A minibinder for a surface-adhesin protein E-like domain

A site that mixes exposed hydrocarbon with charged groups asks two things of a binder: to cover the nonpolar surface closely, and to leave the charges either solvated or paired. The target here, a bacterial surface-adhesin protein E-like domain-containing protein, poses this problem where a strand runs beside a helix, with aromatic and aliphatic side chains bordered by carboxylates.

The target sequence is MKNIFIMSLFAFFVASSVSEGADWLHFVDSMQGDRCYIDVDSIERTAPDTMKVIRKVEPEHSQDIASLVSSLEMDCKGSRIKSIEETTYFKNGTTQTSRGNNQFRKINPDDLDEALLELVCSLKKM

The starting binder, 64 residues in three helices, is LSRVAKDFFKFLKEQREAGADEEEMRREFRKFLARERAKGATPEELQFVADVFEEFLKLFRRFN

In silico complex, binder last:
Amino acid sequence: MKNIFIMSLFAFFVASSVSEGADWLHFVDSMQGDRCYIDVDSIERTAPDTMKVIRKVEPEHSQDIASLVSSLEMDCKGSRIKSIEETTYFKNGTTQTSRGNNQFRKINPDDLDEALLELVCSLKKM
Amino acid sequence: LSRVAKDFFKFLKEQREAGADEEEMRREFRKFLARERAKGATPEELQFVADVFEEFLKLFRRFN
């Protein structure tokens, strides 16, 4: 028997059993049941009204995608969000990283963007 | 978002706009939970937002 299969099994099991990566805060679910998290250690104020955060979304109803991880910048005064970089983690273990559109867009009152913005922007001291 | 979740993030915005400190936010959060319970929030919904609130306060202390 090739050792490759044994190592792959133990590597996946160990990675799944040990939570030594990002400290993910599950803060909300979408109406579709997608679970939304932030990496609490990634939160950074880069300017008086600007915050950065890494967000993870675990879609409930995707056949291919395990999670979507986005590096985001938020304009807390203008209620705008910009995607800097996005990584898709596929259920088959592969990943794909792409550049975000890197343009601020105004959030509408919606379920996830508003929740994210209010959570992160409320960390800012007055 | 569920009604309780929408109400919770509105609560955070109100505390930010008021310039509330941690003790003020804790007092107001207890009132928030009571109001949500009176409006029919389940114990599971209340516990979830309470857990998020405690993690938020940890982050709030780090930033301030």

All complexes described here are computer models, and every binding outcome is predicted from them rather than measured. At the start, binder Phe9, Phe48 and Val52 gather around target Phe27, while binder Phe56, Leu59, Phe60 and Phe63 meet target Leu123. Binder Arg16 and Arg62 form salt bridges with target Glu118 and Asp41, respectively. Each step makes replacements in the incumbent, the best design so far.

The first step, Glu55→Leu + Leu59→Met, gives a poorer predicted binder. In the incumbent's third helix, Glu55 lies against target Leu25, and Leu59 against target Val40 and Leu123. The variant loses a charge and trades a branched side chain for a more flexible one, but it has no reliable placement on the target, so neither change can be singled out.

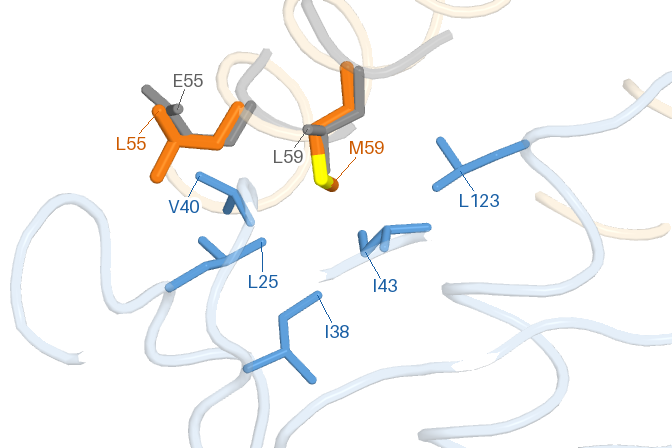
Glu55→Leu + Leu59→Met near target Leu25, Val40 and Leu123, with old side chains gray, new ones orange and target residues blue. Here and below, any dashes link polar atoms that lie close in one sampled model; the text goes by what most predictions agree on, which may be fewer bonds.

Leu59→Glu leaves predicted binding about the same. The binder adopts a different pose, in which residue 59 meets target Phe27 and Ala115 instead of Val40 and Leu123. The tie therefore does not show that the original nonpolar patch accepts a carboxylate. The starting design remains the incumbent.

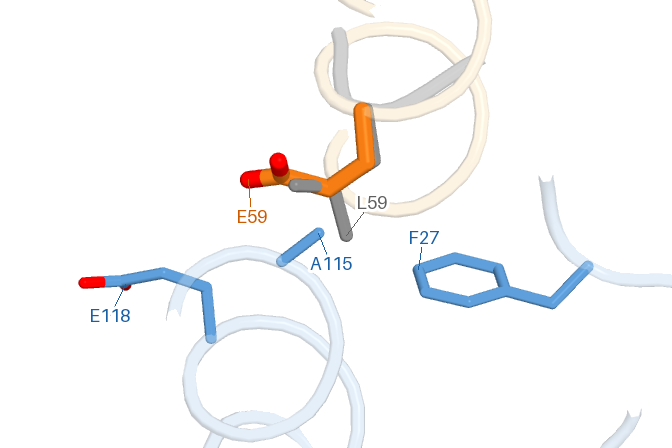
Leu59→Glu with target Phe27, Ala115 and Glu118, the old binder superimposed on the new pose.

With Arg16→Leu + Leu59→Gly, the design is far less likely to bind, by the model. Arg16, in the first helix, pairs with target Glu118 and touches Ser122, and leucine cannot supply that ion pair. Glycine removes the side chain that covers target Val40 and Leu123 and tends to loosen a helix. Either loss could explain why no dependable pose emerges.

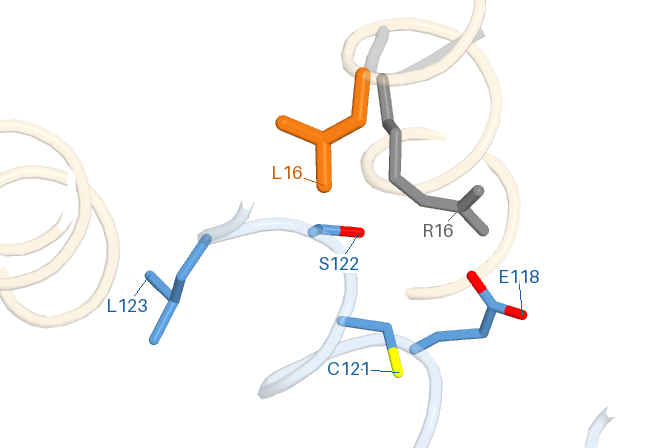
Arg16→Leu near target Glu118 and Ser122, the variant superimposed on the earlier pose.

Phe56→Thr + Leu59→Val is expected to hurt. Binder Phe56 spans target Leu119, Ser122 and Leu123, with Leu59 one helical turn away. Both new side chains are smaller and branch next to the backbone, which may cost both nonpolar coverage and helix stability. The model leaves the variant's position uncertain.

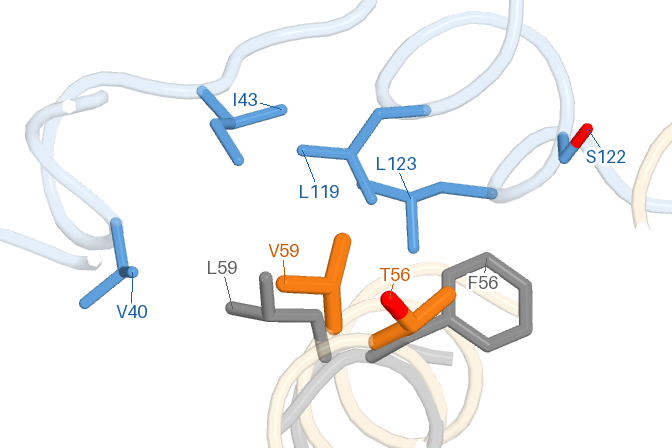
Phe56→Thr + Leu59→Val near target Val40, Leu119 and Leu123, the variant overlaid on the earlier pose.

At the chain ends, Leu1→Phe + Asn64→Met yields a design predicted to bind worse. Binder Leu1 rests on target Val28 and Asp111, while Asn64 hydrogen-bonds to the backbone of target Leu123 and Lys125. Methionine lacks a side-chain amide and phenylalanine needs more room, but without a trustworthy pose both explanations are conjecture.

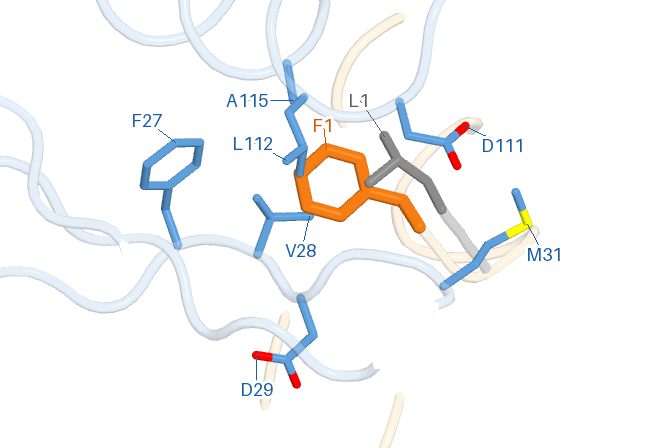
Leu1→Phe near target Val28, Met31 and Asp111, the variant overlaid on the earlier pose.

Lys39→Leu + Phe60→Trp makes a better predicted binder, and both replacements enter the incumbent. Trp60 keeps the contact with target Leu123 using a broader ring, and binder Arg62 gains a hydrogen bond to the backbone of target Val40. Residue 39, in the second helix, has no persistent target contact in either form. The gain may reflect fuller coverage of Leu123, a change within the binder's fold, or both.

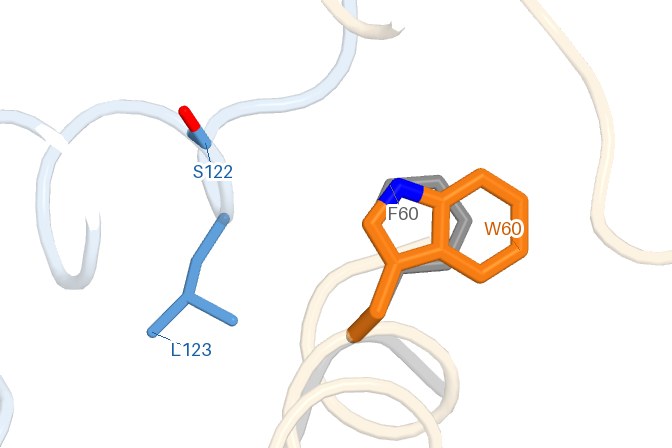
Phe60→Trp beside target Ser122 and Leu123.

Trp60→Leu makes binding less likely, by the model. Leucine still touches target Leu123, but binder Leu12 and Phe56 lose contact with target Leu119, and binder Phe63 with Leu123. A large side chain at position 60 appears to support the packing of other residues in a way that hydrophobicity alone does not.

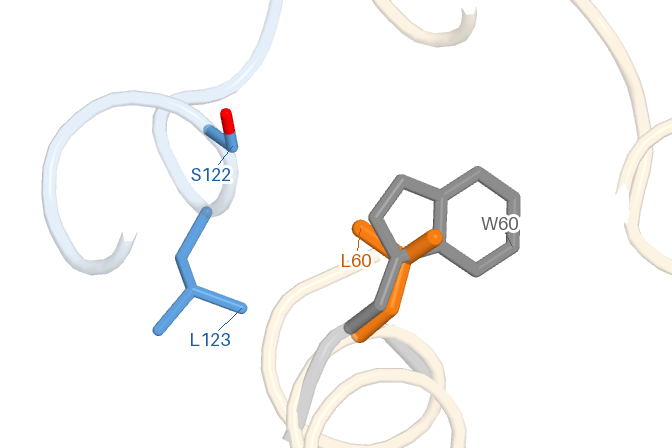
Trp60→Leu beside target Ser122 and Leu123.

The variant Val52→Ala + Asn64→Gln is predicted to bind far worse. Alanine, in the third helix, gives up valine's contact with target Phe27. Gln64 only grazes target Lys125, without asparagine's hydrogen bonds to the target backbone. The pose shifts, and binder Arg62 loses its bond to target Val40. Two parts of the interface change together, so the cost cannot be divided between them.

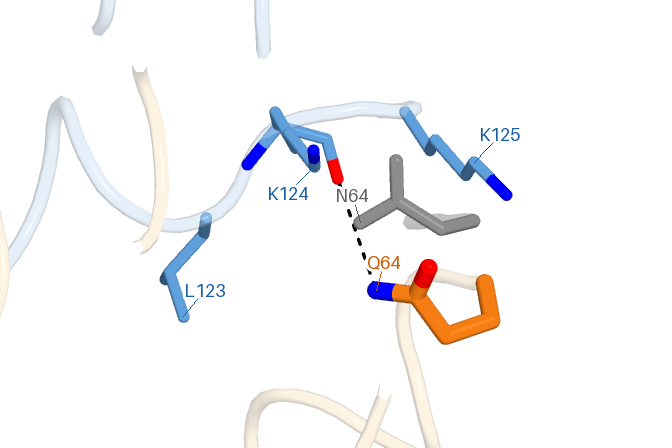
Asn64→Gln with target Leu123, Lys124 and Lys125.

Phe48→Trp + Asn64→Gln produces a poorer predicted binder. Phe48, in the third helix, lies along target His26, Phe27 and Val28, whereas tryptophan keeps Phe27 and Val28 but lets go of His26. The larger ring may fit the strand less well, although Gln64, which merely brushes target Leu123 and Lys125, could also contribute.

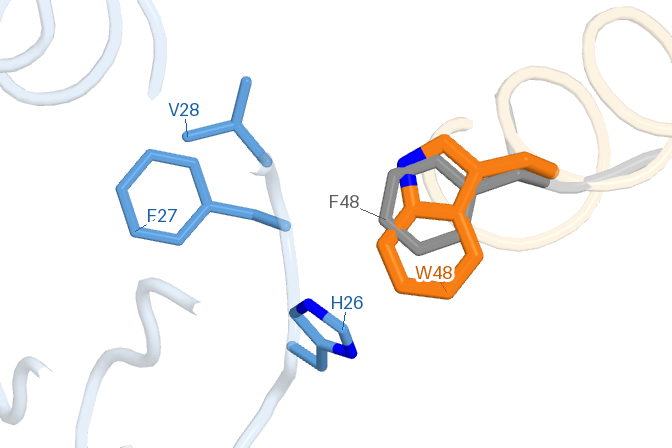
Phe48→Trp against target His26, Phe27 and Val28.

With Val4→Ala + Asn64→Gln, the design is predicted to bind far better and becomes the incumbent. The contacts do not explain this. Residue 4, in the first helix, has no lasting target contact before or after, and Gln64 rests on target Lys125 without the former hydrogen bonds. Alanine favors helices more than valine does and may steady the binder. Since Gln64 also appears in the two preceding losses, its companion replacement seems to matter greatly, but its own effect remains unknown.

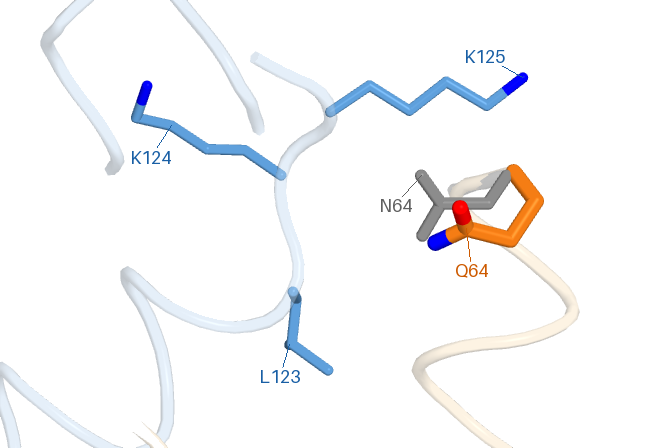
Asn64→Gln beside target Leu123, Lys124 and Lys125.

Phe9→Leu is expected to hurt badly. From the first helix, the incumbent's ring bridges target Phe27 and Val28 on the strand and Ala115, Glu118 and Leu119 on the helix. The variant docks differently, with Leu9 against target Val40 and Leu123. This single replacement suggests that the ring anchors the binder's orientation.

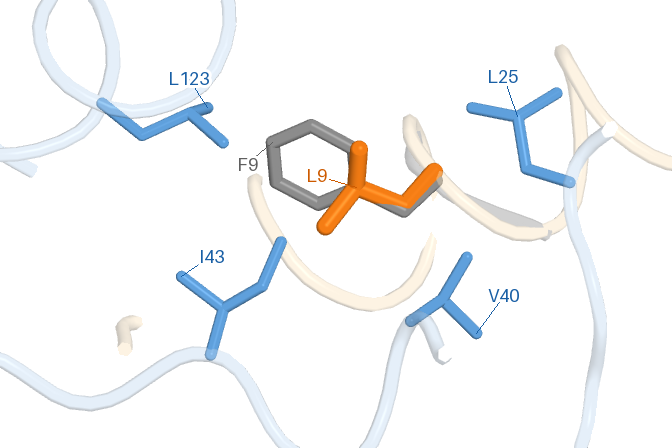
Phe9→Leu with target Val40 and Leu123, the old binder superimposed on the new pose.

Lys6→Ala + Lys10→Arg gives a much poorer predicted binder. Both first-helix lysines engage target Asp110, Lys6 by packing and Lys10 through a salt bridge. Arginine preserves the bridge, but alanine scarcely reaches the aspartate. Binder Phe9 also loses target Glu118, while Arg16 gains a hydrogen bond to target Ser122. Reduced packing and positive charge beside an acidic loop are a plausible cause, though the replacements are not tested separately.

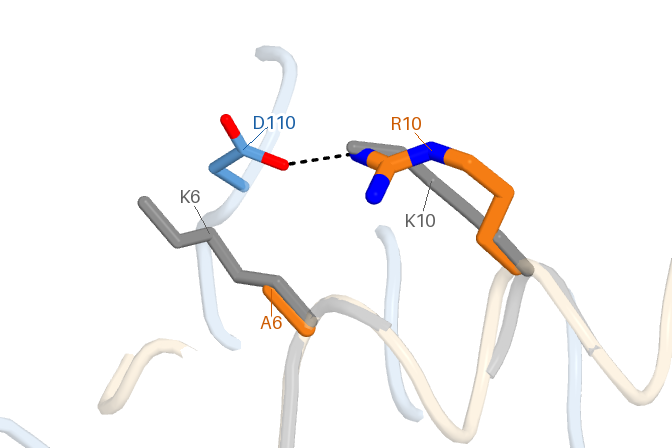
Lys6→Ala + Lys10→Arg near target Asp110.

After Leu59→Phe, the model finds binding far less likely. In the incumbent, leucine contacts target Val40, Ile43 and Leu123, of which the ring keeps only Val40. Farther away, binder Leu1 moves from target Asp110 to Val28, Lys10 loses its salt bridge, and Arg16 picks up target Cys121. The rigid ring probably suits this patch poorly and disturbs how the whole binder sits.

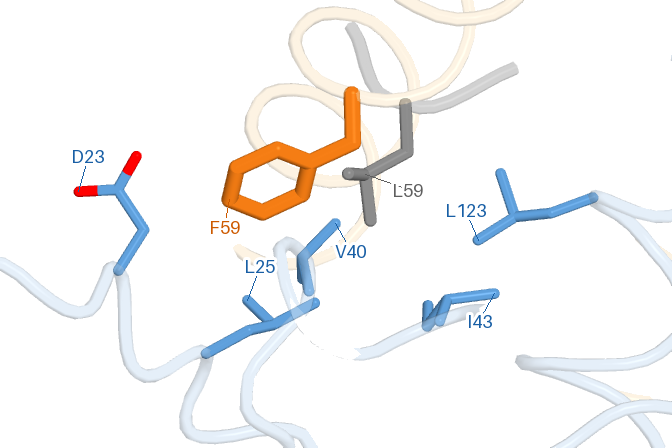
Leu59→Phe among target Leu25, Val40, Ile43 and Leu123.

Trp60→Arg is expected to make little difference, and the incumbent keeps tryptophan. Arginine still lies on target Leu123 and adds a hydrogen bond to the backbone of Ser122, while binder Gln64 gains one to target Lys125. These gains may be offset by arginine's nearness to the like charge of Lys125 and by the loss of contact between binder Phe9 and target Glu118.

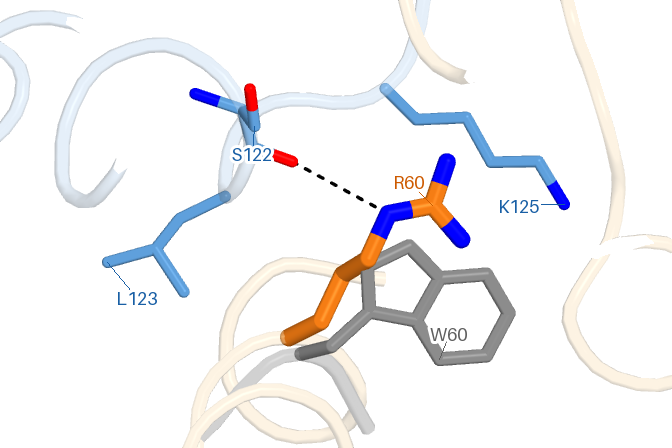
Trp60→Arg with target Ser122, Leu123 and Lys125.

The pair Ser2→Met + Trp60→Ile leaves a design predicted to bind far worse. Ser2, in the binder's opening loop, only skims target Met31, while Trp60 covers target Leu123. The variant finds no convincing pose. Isoleucine, like leucine, may lack the reach of tryptophan or arginine, but an effect of the methionine cannot be excluded.

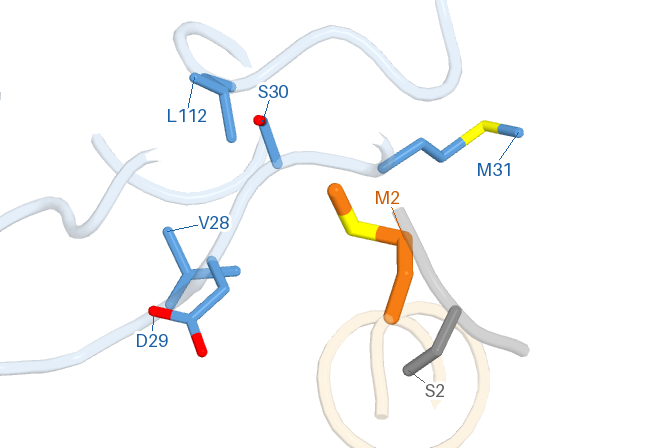
Ser2→Met near target Val28, Met31 and Leu112, the variant overlaid on the earlier pose.

Asp51→Glu is expected to help, and the replacement is kept. Neither side chain at this third-helix position contacts the target consistently, so the interface offers no direct explanation. Glutamate retains the charge and has a higher helix propensity, which may stabilize the helix that carries most of the binding surface.

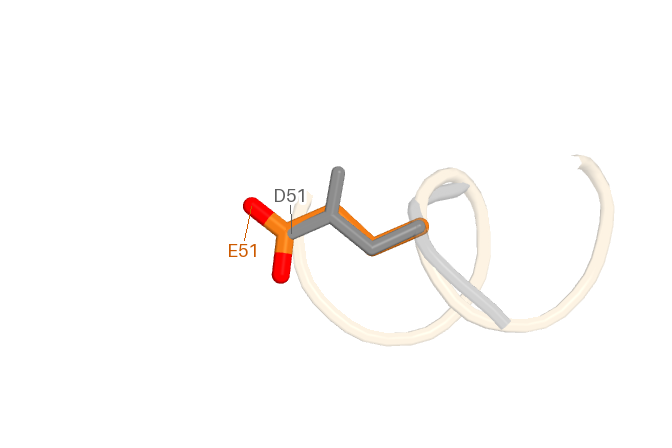
Asp51→Glu, with no target residue near enough to be drawn.

The best design overall carries Val4→Ala + Lys39→Leu + Asp51→Glu + Phe60→Trp + Asn64→Gln. It is a far better predicted binder than the start, and its interface is modeled with confidence.

Its sequence is LSRAAKDFFKFLKEQREAGADEEEMRREFRKFLARERALGATPEELQFVAEVFEEFLKLWRRFQ

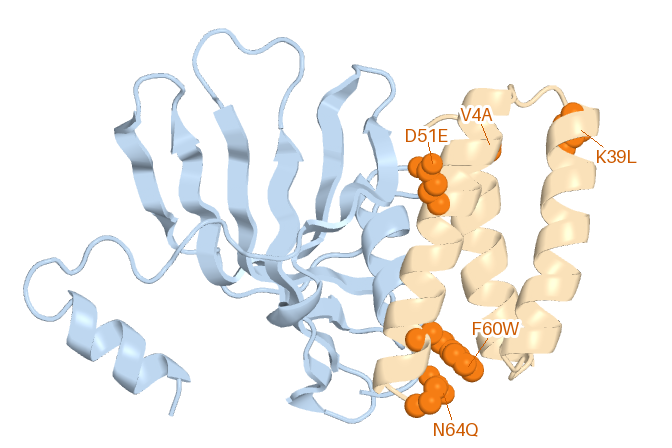
The final complex, with the target pale blue, the binder pale orange and side chains that differ from the start shown as orange spheres.

For this target, the predictions favor a closely fitted nonpolar face. An aromatic ring at binder position 9 spans the target's strand and helix, Phe48 and Val52 cover target Phe27, and Leu12 and Phe56 cover target Leu119. Around target Leu123, alongside binder Phe63, they favor leucine at position 59 and a far-reaching side chain at 60, either tryptophan or arginine. At the rim, binder Lys6 and Lys10 meet target Asp110, Arg16 meets target Glu118, and Arg62 meets target Asp41, while Gln64 hydrogen-bonds to the backbone of target Leu123 in the final model.

Single replacements argue against leucine at 9 or 60 and phenylalanine at 59. Paired replacements argue, less firmly, against shrinking 52 or 56, enlarging 48, or removing the positive charge at 6 or 16. Away from the interface, the predictions favor good helix formers, most clearly glutamate at 51.